An aspartate at the end of a helix, with a valine, two leucines and a phenylalanine close by, marked the site on RNA polymerase sigma factor SigS from Bacillota against which a series of nanobody variants was ranked. Every structure and binding effect described here came from computation, and none was measured.

The target sequence was: MNDNVAICDEELLKRIKNGDSSAEELLINGYLNTVRVCTRPFFLMGGDNEDLIQEGLLGLLSAIRNYDSSKEVAFYPYAVRCIKNNLISAVKTYSRKKHQPLNDGVSLEYILSEESKPNVQQEARSFRRIPEDLILARESEEEFYSTISRHLSDYENEILVLYLDGFSYASIAETLGKQIKSIDNAVQRIRRKLARQFQP

The starting nanobody was: EVQLVESGGGLVQPGGSLTLSCAASGFTFDDYAMAWYRQAPGKKRELVAGIVRFGIAFYMDSVKGRFTISRDNAKNSVYLQMNSLRAEDTAVYYCAARLRGNPDVSYWGQGTLVTVSS

Structure prediction before any mutation:
Amino acid sequence: MNDNVAICDEELLKRIKNGDSSAEELLINGYLNTVRVCTRPFFLMGGDNEDLIQEGLLGLLSAIRNYDSSKEVAFYPYAVRCIKNNLISAVKTYSRKKHQPLNDGVSLEYILSEESKPNVQQEARSFRRIPEDLILARESEEEFYSTISRHLSDYENEILVLYLDGFSYASIAETLGKQIKSIDNAVQRIRRKLARQFQP
Amino acid sequence: EVQLVESGGGLVQPGGSLTLSCAASGFTFDDYAMAWYRQAPGKKRELVAGIVRFGIAFYMDSVKGRFTISRDNAKNSVYLQMNSLRAEDTAVYYCAARLRGNPDVSYWGQGTLVTVSS
Repeated sequence: MNDNVAICDEELLKRIKNGDSSAEELLINGYLNTVRVCTRPFFLMGGDNEDLIQEGLLGLLSAIRNYDSSKEVAFYPYAVRCIKNNLISAVKTYSRKKHQPLNDGVSLEYILSEESKPNVQQEARSFRRIPEDLILARESEEEFYSTISRHLSDYENEILVLYLDGFSYASIAETLGKQIKSIDNAVQRIRRKLARQFQP
Repeated sequence: EVQLVESGGGLVQPGGSLTLSCAASGFTFDDYAMAWYRQAPGKKRELVAGIVRFGIAFYMDSVKGRFTISRDNAKNSVYLQMNSLRAEDTAVYYCAARLRGNPDVSYWGQGTLVTVSS
């Protein structure tokens, strides 16, 4: 049974306000999984995982630096909002740079082709090709699921629910009685299906 | 003070049914995914069923089609309807709450015993 991280947040935030940089690292490490979970809808819609994590971490840092405990909002929901806002802003910025002559359709097809490659550096550049109408990932978890689940198989939807709820690939595999590779393959298949369904 | 209080356990014959309930207090229920775990004697605690914040359920294979998890956010409660019970379902059943984005269970209940025996 794991400890409740929320109990420690306020103490770490007080230490950070008093200049304790080691408390900042502890709080960031405690939120790494939260950042990863927040990036998952954007990753499914075609974003580059490493770029999304970096943008999410910047959002977390902003939340840590700007949090005002006097406003009676817990740090966790505030941090989630800041992380998501930073991700949305990043998607909009990179989408504005995509002016390939063949519009979003060609750009999305190119991005999907690049995502099949093992080259991480090229995925960083594909982040710029996420169409603005793919900001569906900014929606609530429920709205995102309800919109995309009708385009997926029953198996893919089982994985999607666990994935969006923050389960690791290993945990999803154990829960469903599958191999981790099967989970990874299904997530990539979901990404391809969503790219096809949500291209103009 | 966080509490998860299970009820509804008991002795039942094979093929019978039970409904487990879990009443939650002391936290914002709507922010949590809820789950039922079970632990049979000499075995590891295992996930049985879970339900995300907005009501989508998932199940381990051995209980699919027999068990139904549900939640009522207005009552801060989660339920497990268990049908077609088998001896292998005998275990202590635990209610669990997991904050979205946290890989680990945040809160555990004390457990309720289900015994399936003729």

Residues were numbered sequentially along each chain, without an antibody numbering scheme, making that aspartate Asp165. In the starting model, the nanobody's CDR2 lay across target residues Glu141, Tyr145, Val161 and Asp165, while CDR3 reached from Asp165 and Phe167 to Asn33 and Tyr76. This design was the first running best, and each mutant was built on the running best of the moment.

The first mutant combined Arg98→Ser and Leu99→Thr in CDR3. Arg98 had formed a salt bridge with target Asp165, hydrogen-bonded to its backbone and rested on Phe167, while Leu99 lay against target Tyr76. With these swaps, predicted binding came out far weaker than for the running best. The nanobody could not be placed reliably. Two short polar side chains probably could not span the same gaps, although their effects were not separated.

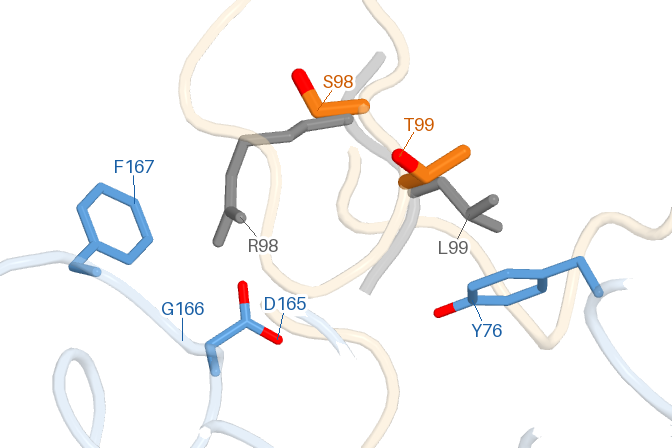
Arg98→Ser and Leu99→Thr are shown near target Tyr76, Asp165 and Phe167, with old side chains gray, new ones orange and target residues blue. The close-ups each come from a single predicted structure, whose polar contacts are dashed; the description keeps to bonds found in a majority of the models.

Gly101→Ile replaced a CDR3 residue that only grazed target Asn33, Thr34, Val37 and Asp165. The swap was predicted to make the nanobody a looser binder. No dependable arrangement of the complex emerged. Glycine needs little room and permits unusual backbone angles, and either property may have mattered here.

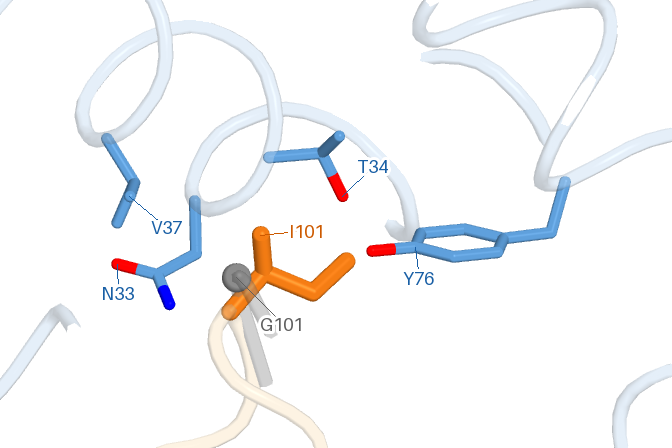
Gly101→Ile is shown beside target Asn33, Thr34, Val37 and Tyr76.

Gly101→Met changed the same glycine, this time with Val105→Leu at a position lacking steady target contact. The pair weakened the computed affinity, and the binding geometry was again uncertain. Methionine is flexible and unbranched, so the result suggested that position 101 disliked bulk in general, though Leu105 may have contributed.

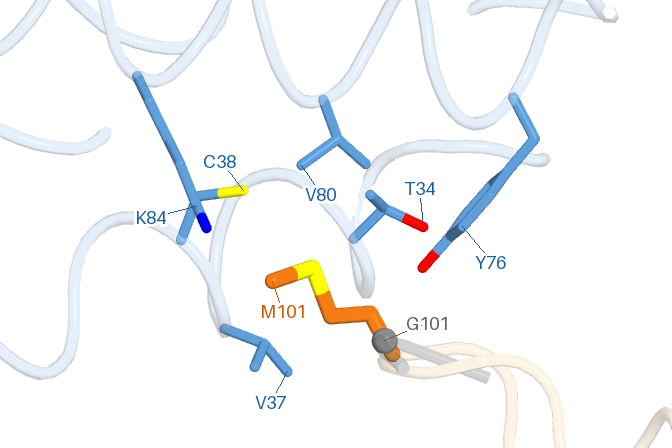
Gly101→Met is shown among target Thr34, Val37, Cys38, Tyr76 and Val80.

Ala33→Leu enlarged a CDR1 side chain that just brushed target Asp165. The modelled grip on the target tightened greatly, and this mutant became the running best. Leu33 packed against target Phe167, and the nanobody shifted. Its Arg53 gained a salt bridge to Asp165, and its Phe54 left target Tyr145 for Val161 and Leu164. Meanwhile, binder Phe58 lost Phe167 and Arg98 lost its bond to the Asp165 backbone. Covering an aromatic ring with leucine plausibly helped, as may the rearrangement.

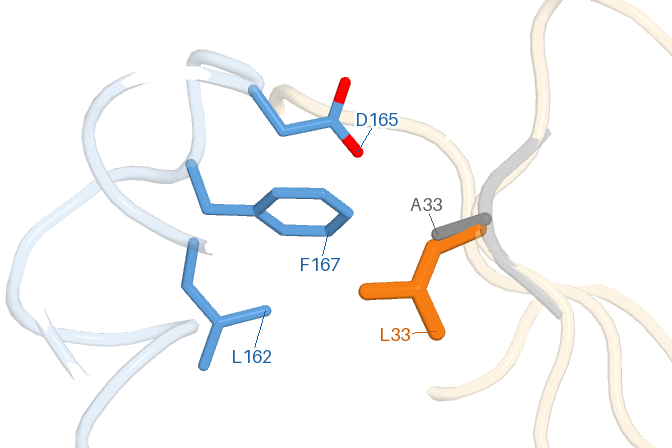
Ala33→Leu is shown near target Leu162, Asp165 and Phe167, with the old binder laid onto the new pose.

The next mutant carried Asp31→Tyr, Leu33→Ala and Arg53→Thr. Asp31 had no steady partner, Leu33 touched target Phe167, and Arg53 formed salt bridges with target Glu141 and Asp165. The predicted binding verdict was favorable, and all three swaps were carried forward. In a shifted pose, Tyr31 lay against target Tyr76 and Pro77, and Thr53 hydrogen-bonded to Asp165 through both backbone and side chain. Binder Phe54 regained Tyr145 and Arg100 packed against target Val37 and Glu141, while contacts with target Thr175 were lost. Together the gains apparently outweighed the return to a barely engaged Ala33.

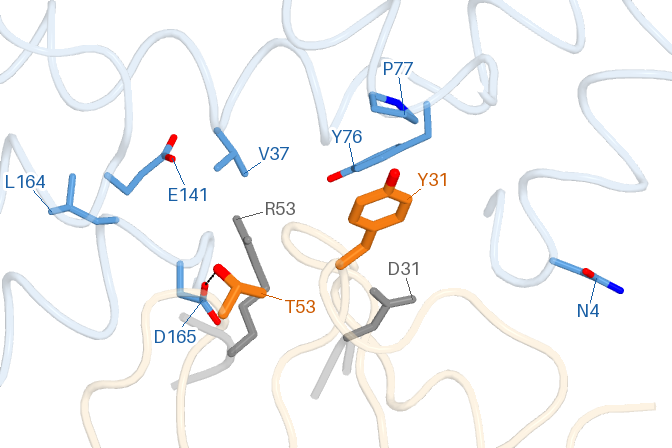
Arg53→Thr and Asp31→Tyr are shown with target Tyr76, Pro77, Glu141 and Asp165.

Val52→Leu, Phe54→Leu and Arg100→Tyr altered three residues that touched target Asp165. Val52 also met target Val161, Phe54 spread over Glu141, Glu142, Tyr145 and Leu164, and Arg100 paired its charge with Glu141 and Asp165. In the model, the combination appeared to impair binding severely. Leu52 kept its partners, but Leu54 retained only Glu141, and Tyr100 turned toward target Val80 and Lys84. The pose moved, and binder Thr53 lost its hydrogen bonds. Removing a positive charge from between two carboxylates was a likely cost, as was losing the ring at 54.

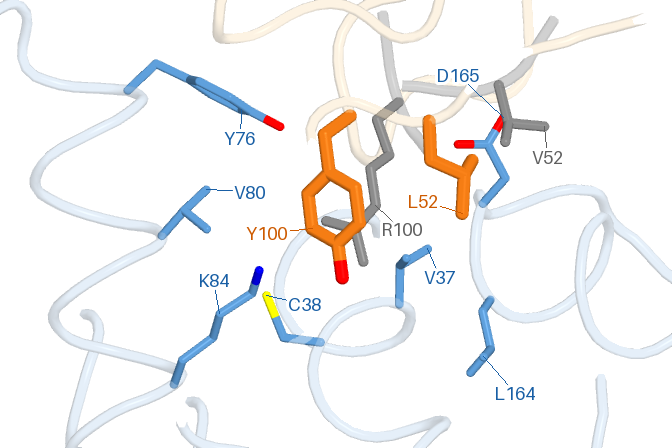
Arg100→Tyr and Val52→Leu are shown with target Val37, Tyr76, Val80, Lys84 and Asp165.

Leu99→Ile exchanged one isomer for another where CDR3 touched target Asn2 and Tyr76. With this swap, computed binding came out far weaker than for the running best. Ile99 held no steady contact, and neighboring Arg100 stopped packing against target Glu141. Shape seemed to count for more than hydrophobicity, since isoleucine, like the threonine tried earlier, branches right beside the backbone.

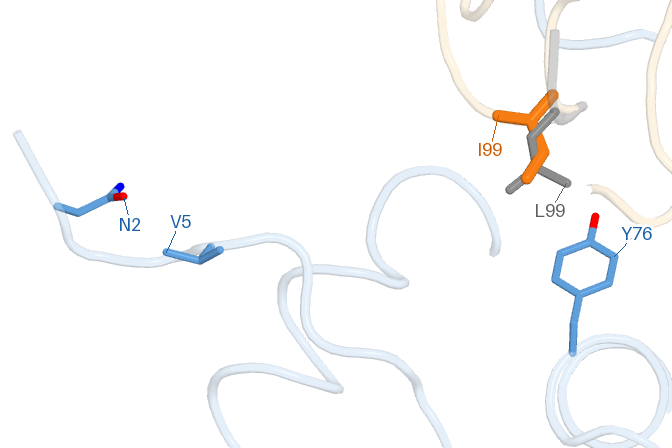
Leu99→Ile is shown beside target Asn2, Val5 and Tyr76.

Arg98→Ile and Pro103→Asn replaced CDR3 residues that by then only skimmed target Phe167 and Asn33, respectively. The pair was predicted to make a tighter binder, which became the running best. Ile98 packed against Phe167, and Asn103 hydrogen-bonded to target Ser168 and Ser171, including the Ser168 backbone. Binder Asn102 also gained a hydrogen bond to target Asn33. Both swaps plausibly matched their surroundings, with a hydrocarbon facing a ring and an amide facing hydroxyls.

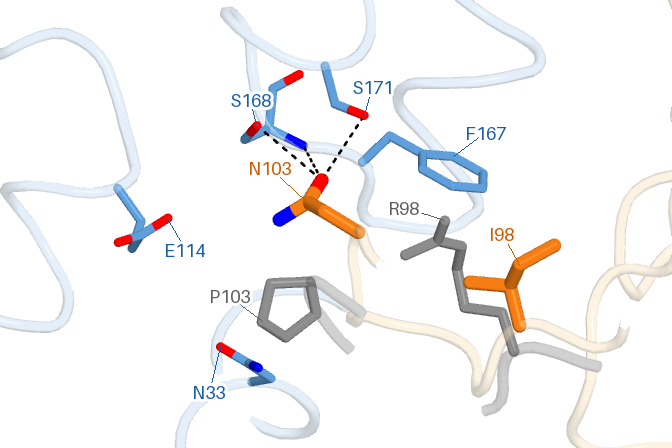
Pro103→Asn and Arg98→Ile are shown with target Asn33, Phe167, Ser168 and Ser171.

Tyr31→Phe removed the hydroxyl from the ring lying on target Tyr76 and Pro77. It left the predicted affinity about where it was, and Tyr31 was retained. Phe31 made the same contacts, although binder Gly101 lost a backbone hydrogen bond to target Arg36. The ring therefore seemed to be the useful part.

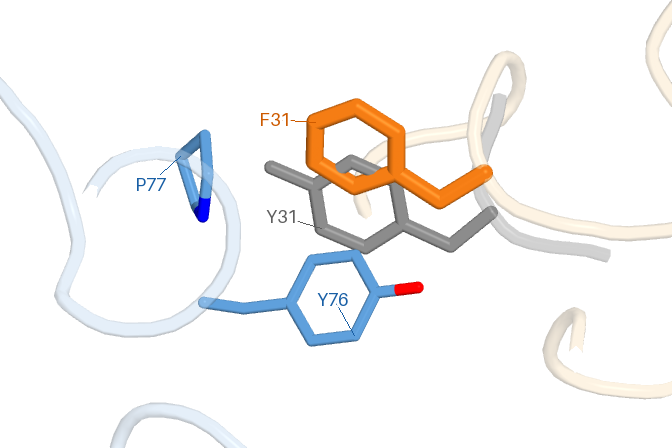
Tyr31→Phe is shown against target Tyr76 and Pro77.

Arg100→Val, Gly101→Leu and Asn103→Met made CDR3 more hydrophobic. Arg100 had bridged target Glu141 and Asp165, the Gly101 backbone had bonded to target Arg36 and Asp165, and Asn103 had held the two target serines. The modelled grip loosened greatly, and no trustworthy placement was found. The new side chains could offer neither charge nor comparable hydrogen bonds, and leucine probably crowded position 101.

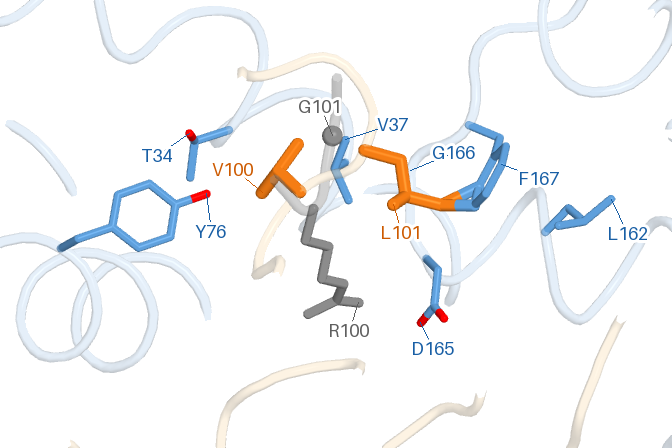
Arg100→Val and Gly101→Leu are shown near target Val37, Tyr76, Asp165 and Phe167.

Another mutant joined Tyr31→Ile, Arg100→His and Asn103→Thr, at residues that respectively engaged target Tyr76 and Pro77, the acidic pair Glu141 and Asp165, and the serines. The computed binding verdict was strongly unfavorable. Ile31 reached only Tyr76, His100 made hydrogen bonds but no salt bridges, and Thr103 scarcely met the target. Binder Ile98 also left Phe167. Histidine, shorter and mostly uncharged, was probably a poor substitute for arginine, but any of these losses could have mattered.

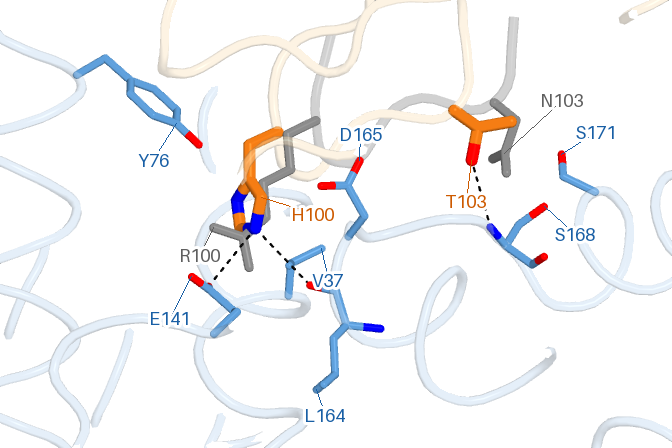
Arg100→His and Asn103→Thr are shown with target Tyr76, Glu141, Asp165, Ser168 and Ser171.

Tyr31→Asn, Val52→Leu and Asn103→Asp changed the ring on target Tyr76 and Pro77, the valine on Val161 and Asp165, and the amide at the serines. Together they appeared to impair predicted binding greatly. Asn31 lost Pro77, yet Leu52 added target Leu162 and Asp103 still bonded to Ser168, though no longer to Ser171. These modest changes did not fully explain the drop. The missing ring and an extra negative charge near an acidic surface were possible causes.

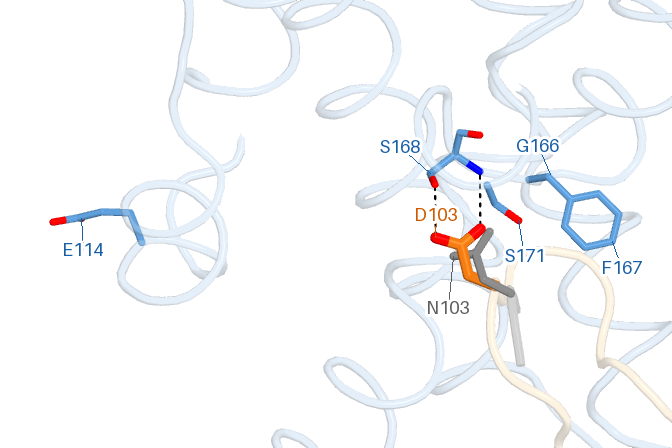
Asn103→Asp is shown near target Glu114, Ser168 and Ser171.

Tyr31→Asp and Thr53→Arg restored two starting residues, replacing the ring on target Tyr76 and Pro77 and the threonine bonded to Asp165. With this pair, expected binding came out far weaker than for the running best. Asp31 touched Tyr76 alone. Arg53 recovered its salt bridges to target Glu141 and Asp165, but binder Phe54 lost Val161 and Leu164. Extra salt bridges were thus no guarantee of a gain, perhaps because Arg100 already served the same carboxylates.

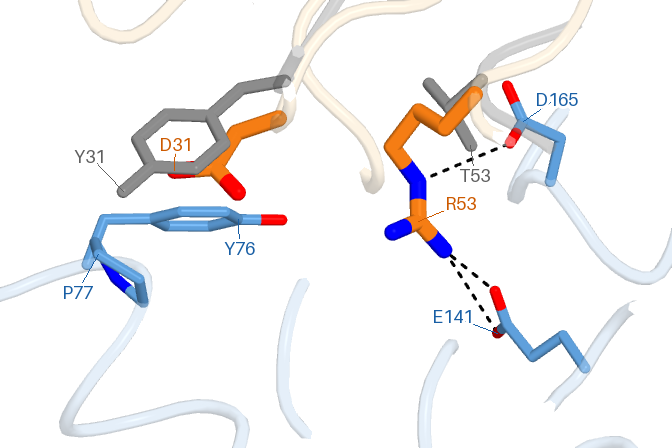
Thr53→Arg and Tyr31→Asp are shown with target Tyr76, Pro77, Glu141 and Asp165.

Tyr31→Asp was then combined with Phe54→Ile and Asn103→Gly. Tyr31 had covered target Tyr76 and Pro77, Phe54 had spanned the helices bearing Tyr145 and Val161, and Asn103 had bonded to the serines. The result was predicted to be a much looser binder. The pose shifted, Asp31 and Gly103 made only glancing contact, and Ile54 kept just target Glu142 and Tyr145. Binder Arg100 also lost contacts. Shrinking three side chains at once probably left too little to seat the nanobody.

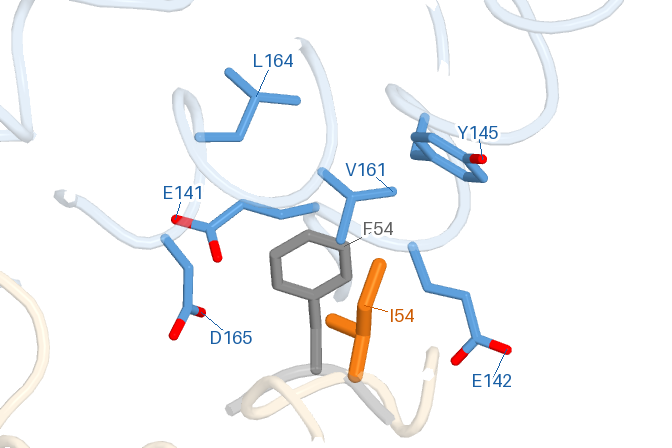
Phe54→Ile is shown among target Glu141, Glu142, Tyr145, Val161, Leu164 and Asp165.

Phe54→Val changed only the ring that touched target Glu141, Glu142, Tyr145, Val161, Leu164 and Asp165. This swap weakened the modelled affinity. Val54 reached just Glu141 and Tyr145, and binder Arg100 no longer packed against Glu141. Like leucine and isoleucine before it, valine seemed unable to span both helices.

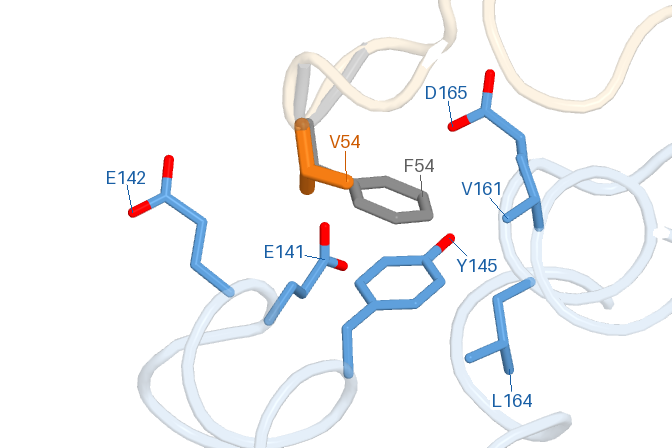
Phe54→Val is shown with target Glu141, Tyr145, Val161 and Leu164.

Ala33→Phe, Asn102→Phe and Asn103→Thr came together. Ala33 had lightly touched target Asp165 and Phe167, Asn102 had bonded to target Asn33, and Asn103 to the serines. The predicted grip loosened sharply. Phe33 reached Phe167 as binder Ile98 lost it, Phe102 lay on target Tyr76, and Thr103 had no steady partner. The added aromatic contacts apparently did not repay the lost hydrogen bonds.

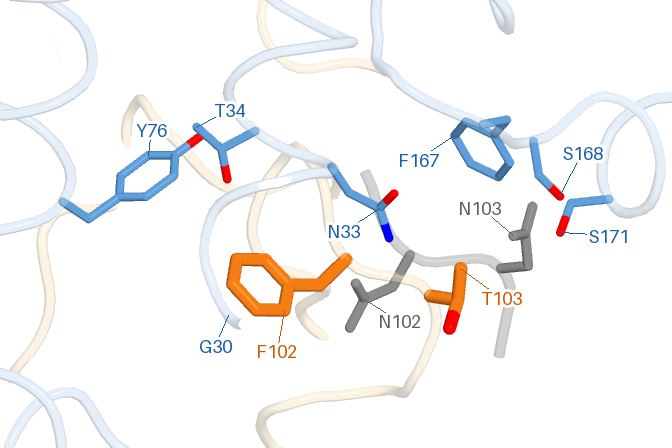
Asn102→Phe and Asn103→Thr are shown with target Asn33, Tyr76, Phe167, Ser168 and Ser171.

Val52→Arg and Phe54→Asn put polar groups where CDR2 had packed against target Val161, Asp165 and, through Phe54, the helix bearing Tyr145. The computed binding verdict was strongly unfavorable, and the complex had no well-defined geometry. Although the site was acidic, this patch probably called for nonpolar packing, and arginine may not have fitted in valine's space.

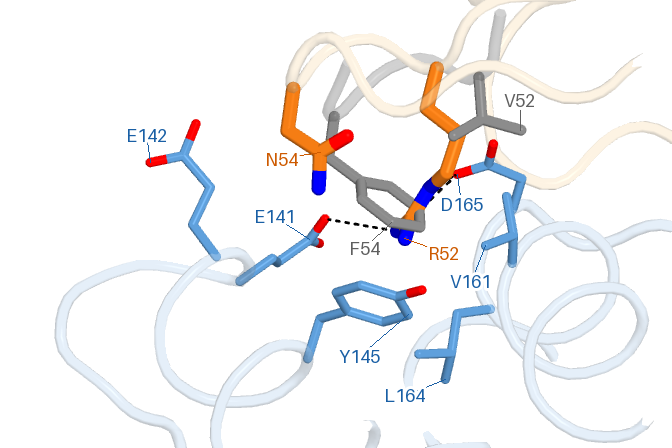
Phe54→Asn and Val52→Arg are shown near target Glu141, Tyr145, Val161 and Asp165.

Thr53→Ser and Ile56→Val each trimmed one carbon from CDR2, where Thr53 bonded to target Asp165 and Ile56 rested on Tyr145 and Val161. The pair appeared to have essentially no effect on predicted binding, and the running best was kept. Ser53 preserved the hydrogen bonds and Val56 the packing, suggesting that the trimmed carbons were dispensable.

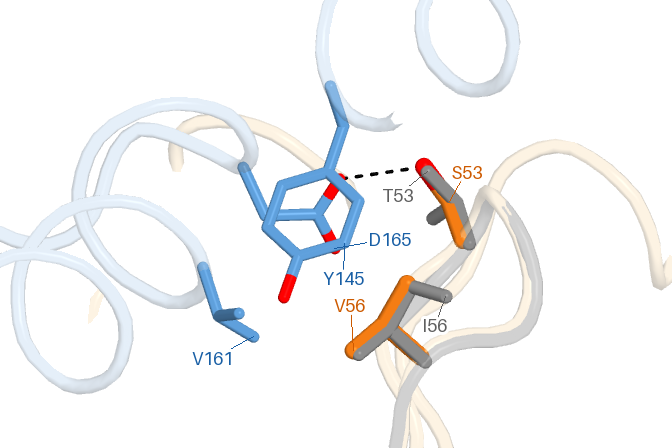
Ile56→Val and Thr53→Ser are shown with target Tyr145, Val161 and Asp165.

The best design overall carried Asp31→Tyr, Arg53→Thr, Arg98→Ile and Pro103→Asn. It ranked far above the start in predicted binding, and its interface was modelled with confidence.

Its sequence was: EVQLVESGGGLVQPGGSLTLSCAASGFTFDYYAMAWYRQAPGKKRELVAGIVTFGIAFYMDSVKGRFTISRDNAKNSVYLQMNSLRAEDTAVYYCAAILRGNNDVSYWGQGTLVTVSS

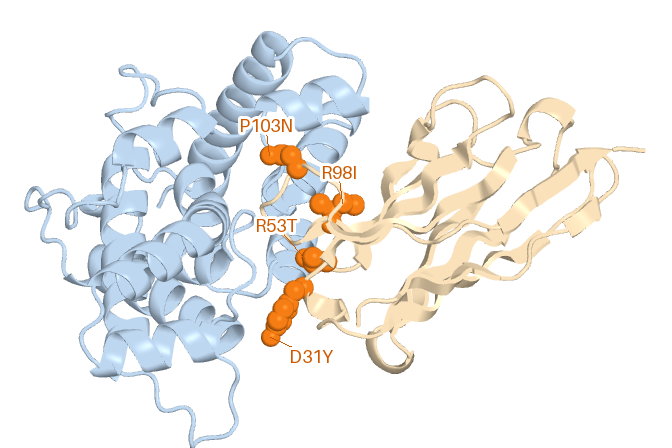
The whole final complex is shown with the target pale blue, the binder pale orange and the side chains that differ from the start as orange spheres.

The predictions favored a binder that surrounded target Asp165 with complementary groups: a small hydroxyl side chain at 53, a glycine backbone at 101, and an arginine at 100 that also reached target Glu141. Around this center they favored closely fitted nonpolar residues, with an aromatic ring at 31 on target Tyr76 and Pro77, phenylalanine at 54 between the helices, valine at 52, isoleucine or valine at 56, and leucine at 99. Target Phe167 suited an aliphatic partner from position 33 or 98, while asparagines at 102 and 103 suited target Asn33 and the two serines.

Single swaps argued most directly against bulk at 101, branching beside the backbone at 99 and a small side chain at 54. With less certainty about individual residues, combined swaps argued against removing the ring at 31 or the charge at 100, returning arginine to 53, making 52 and 54 polar, or replacing the amide at 103.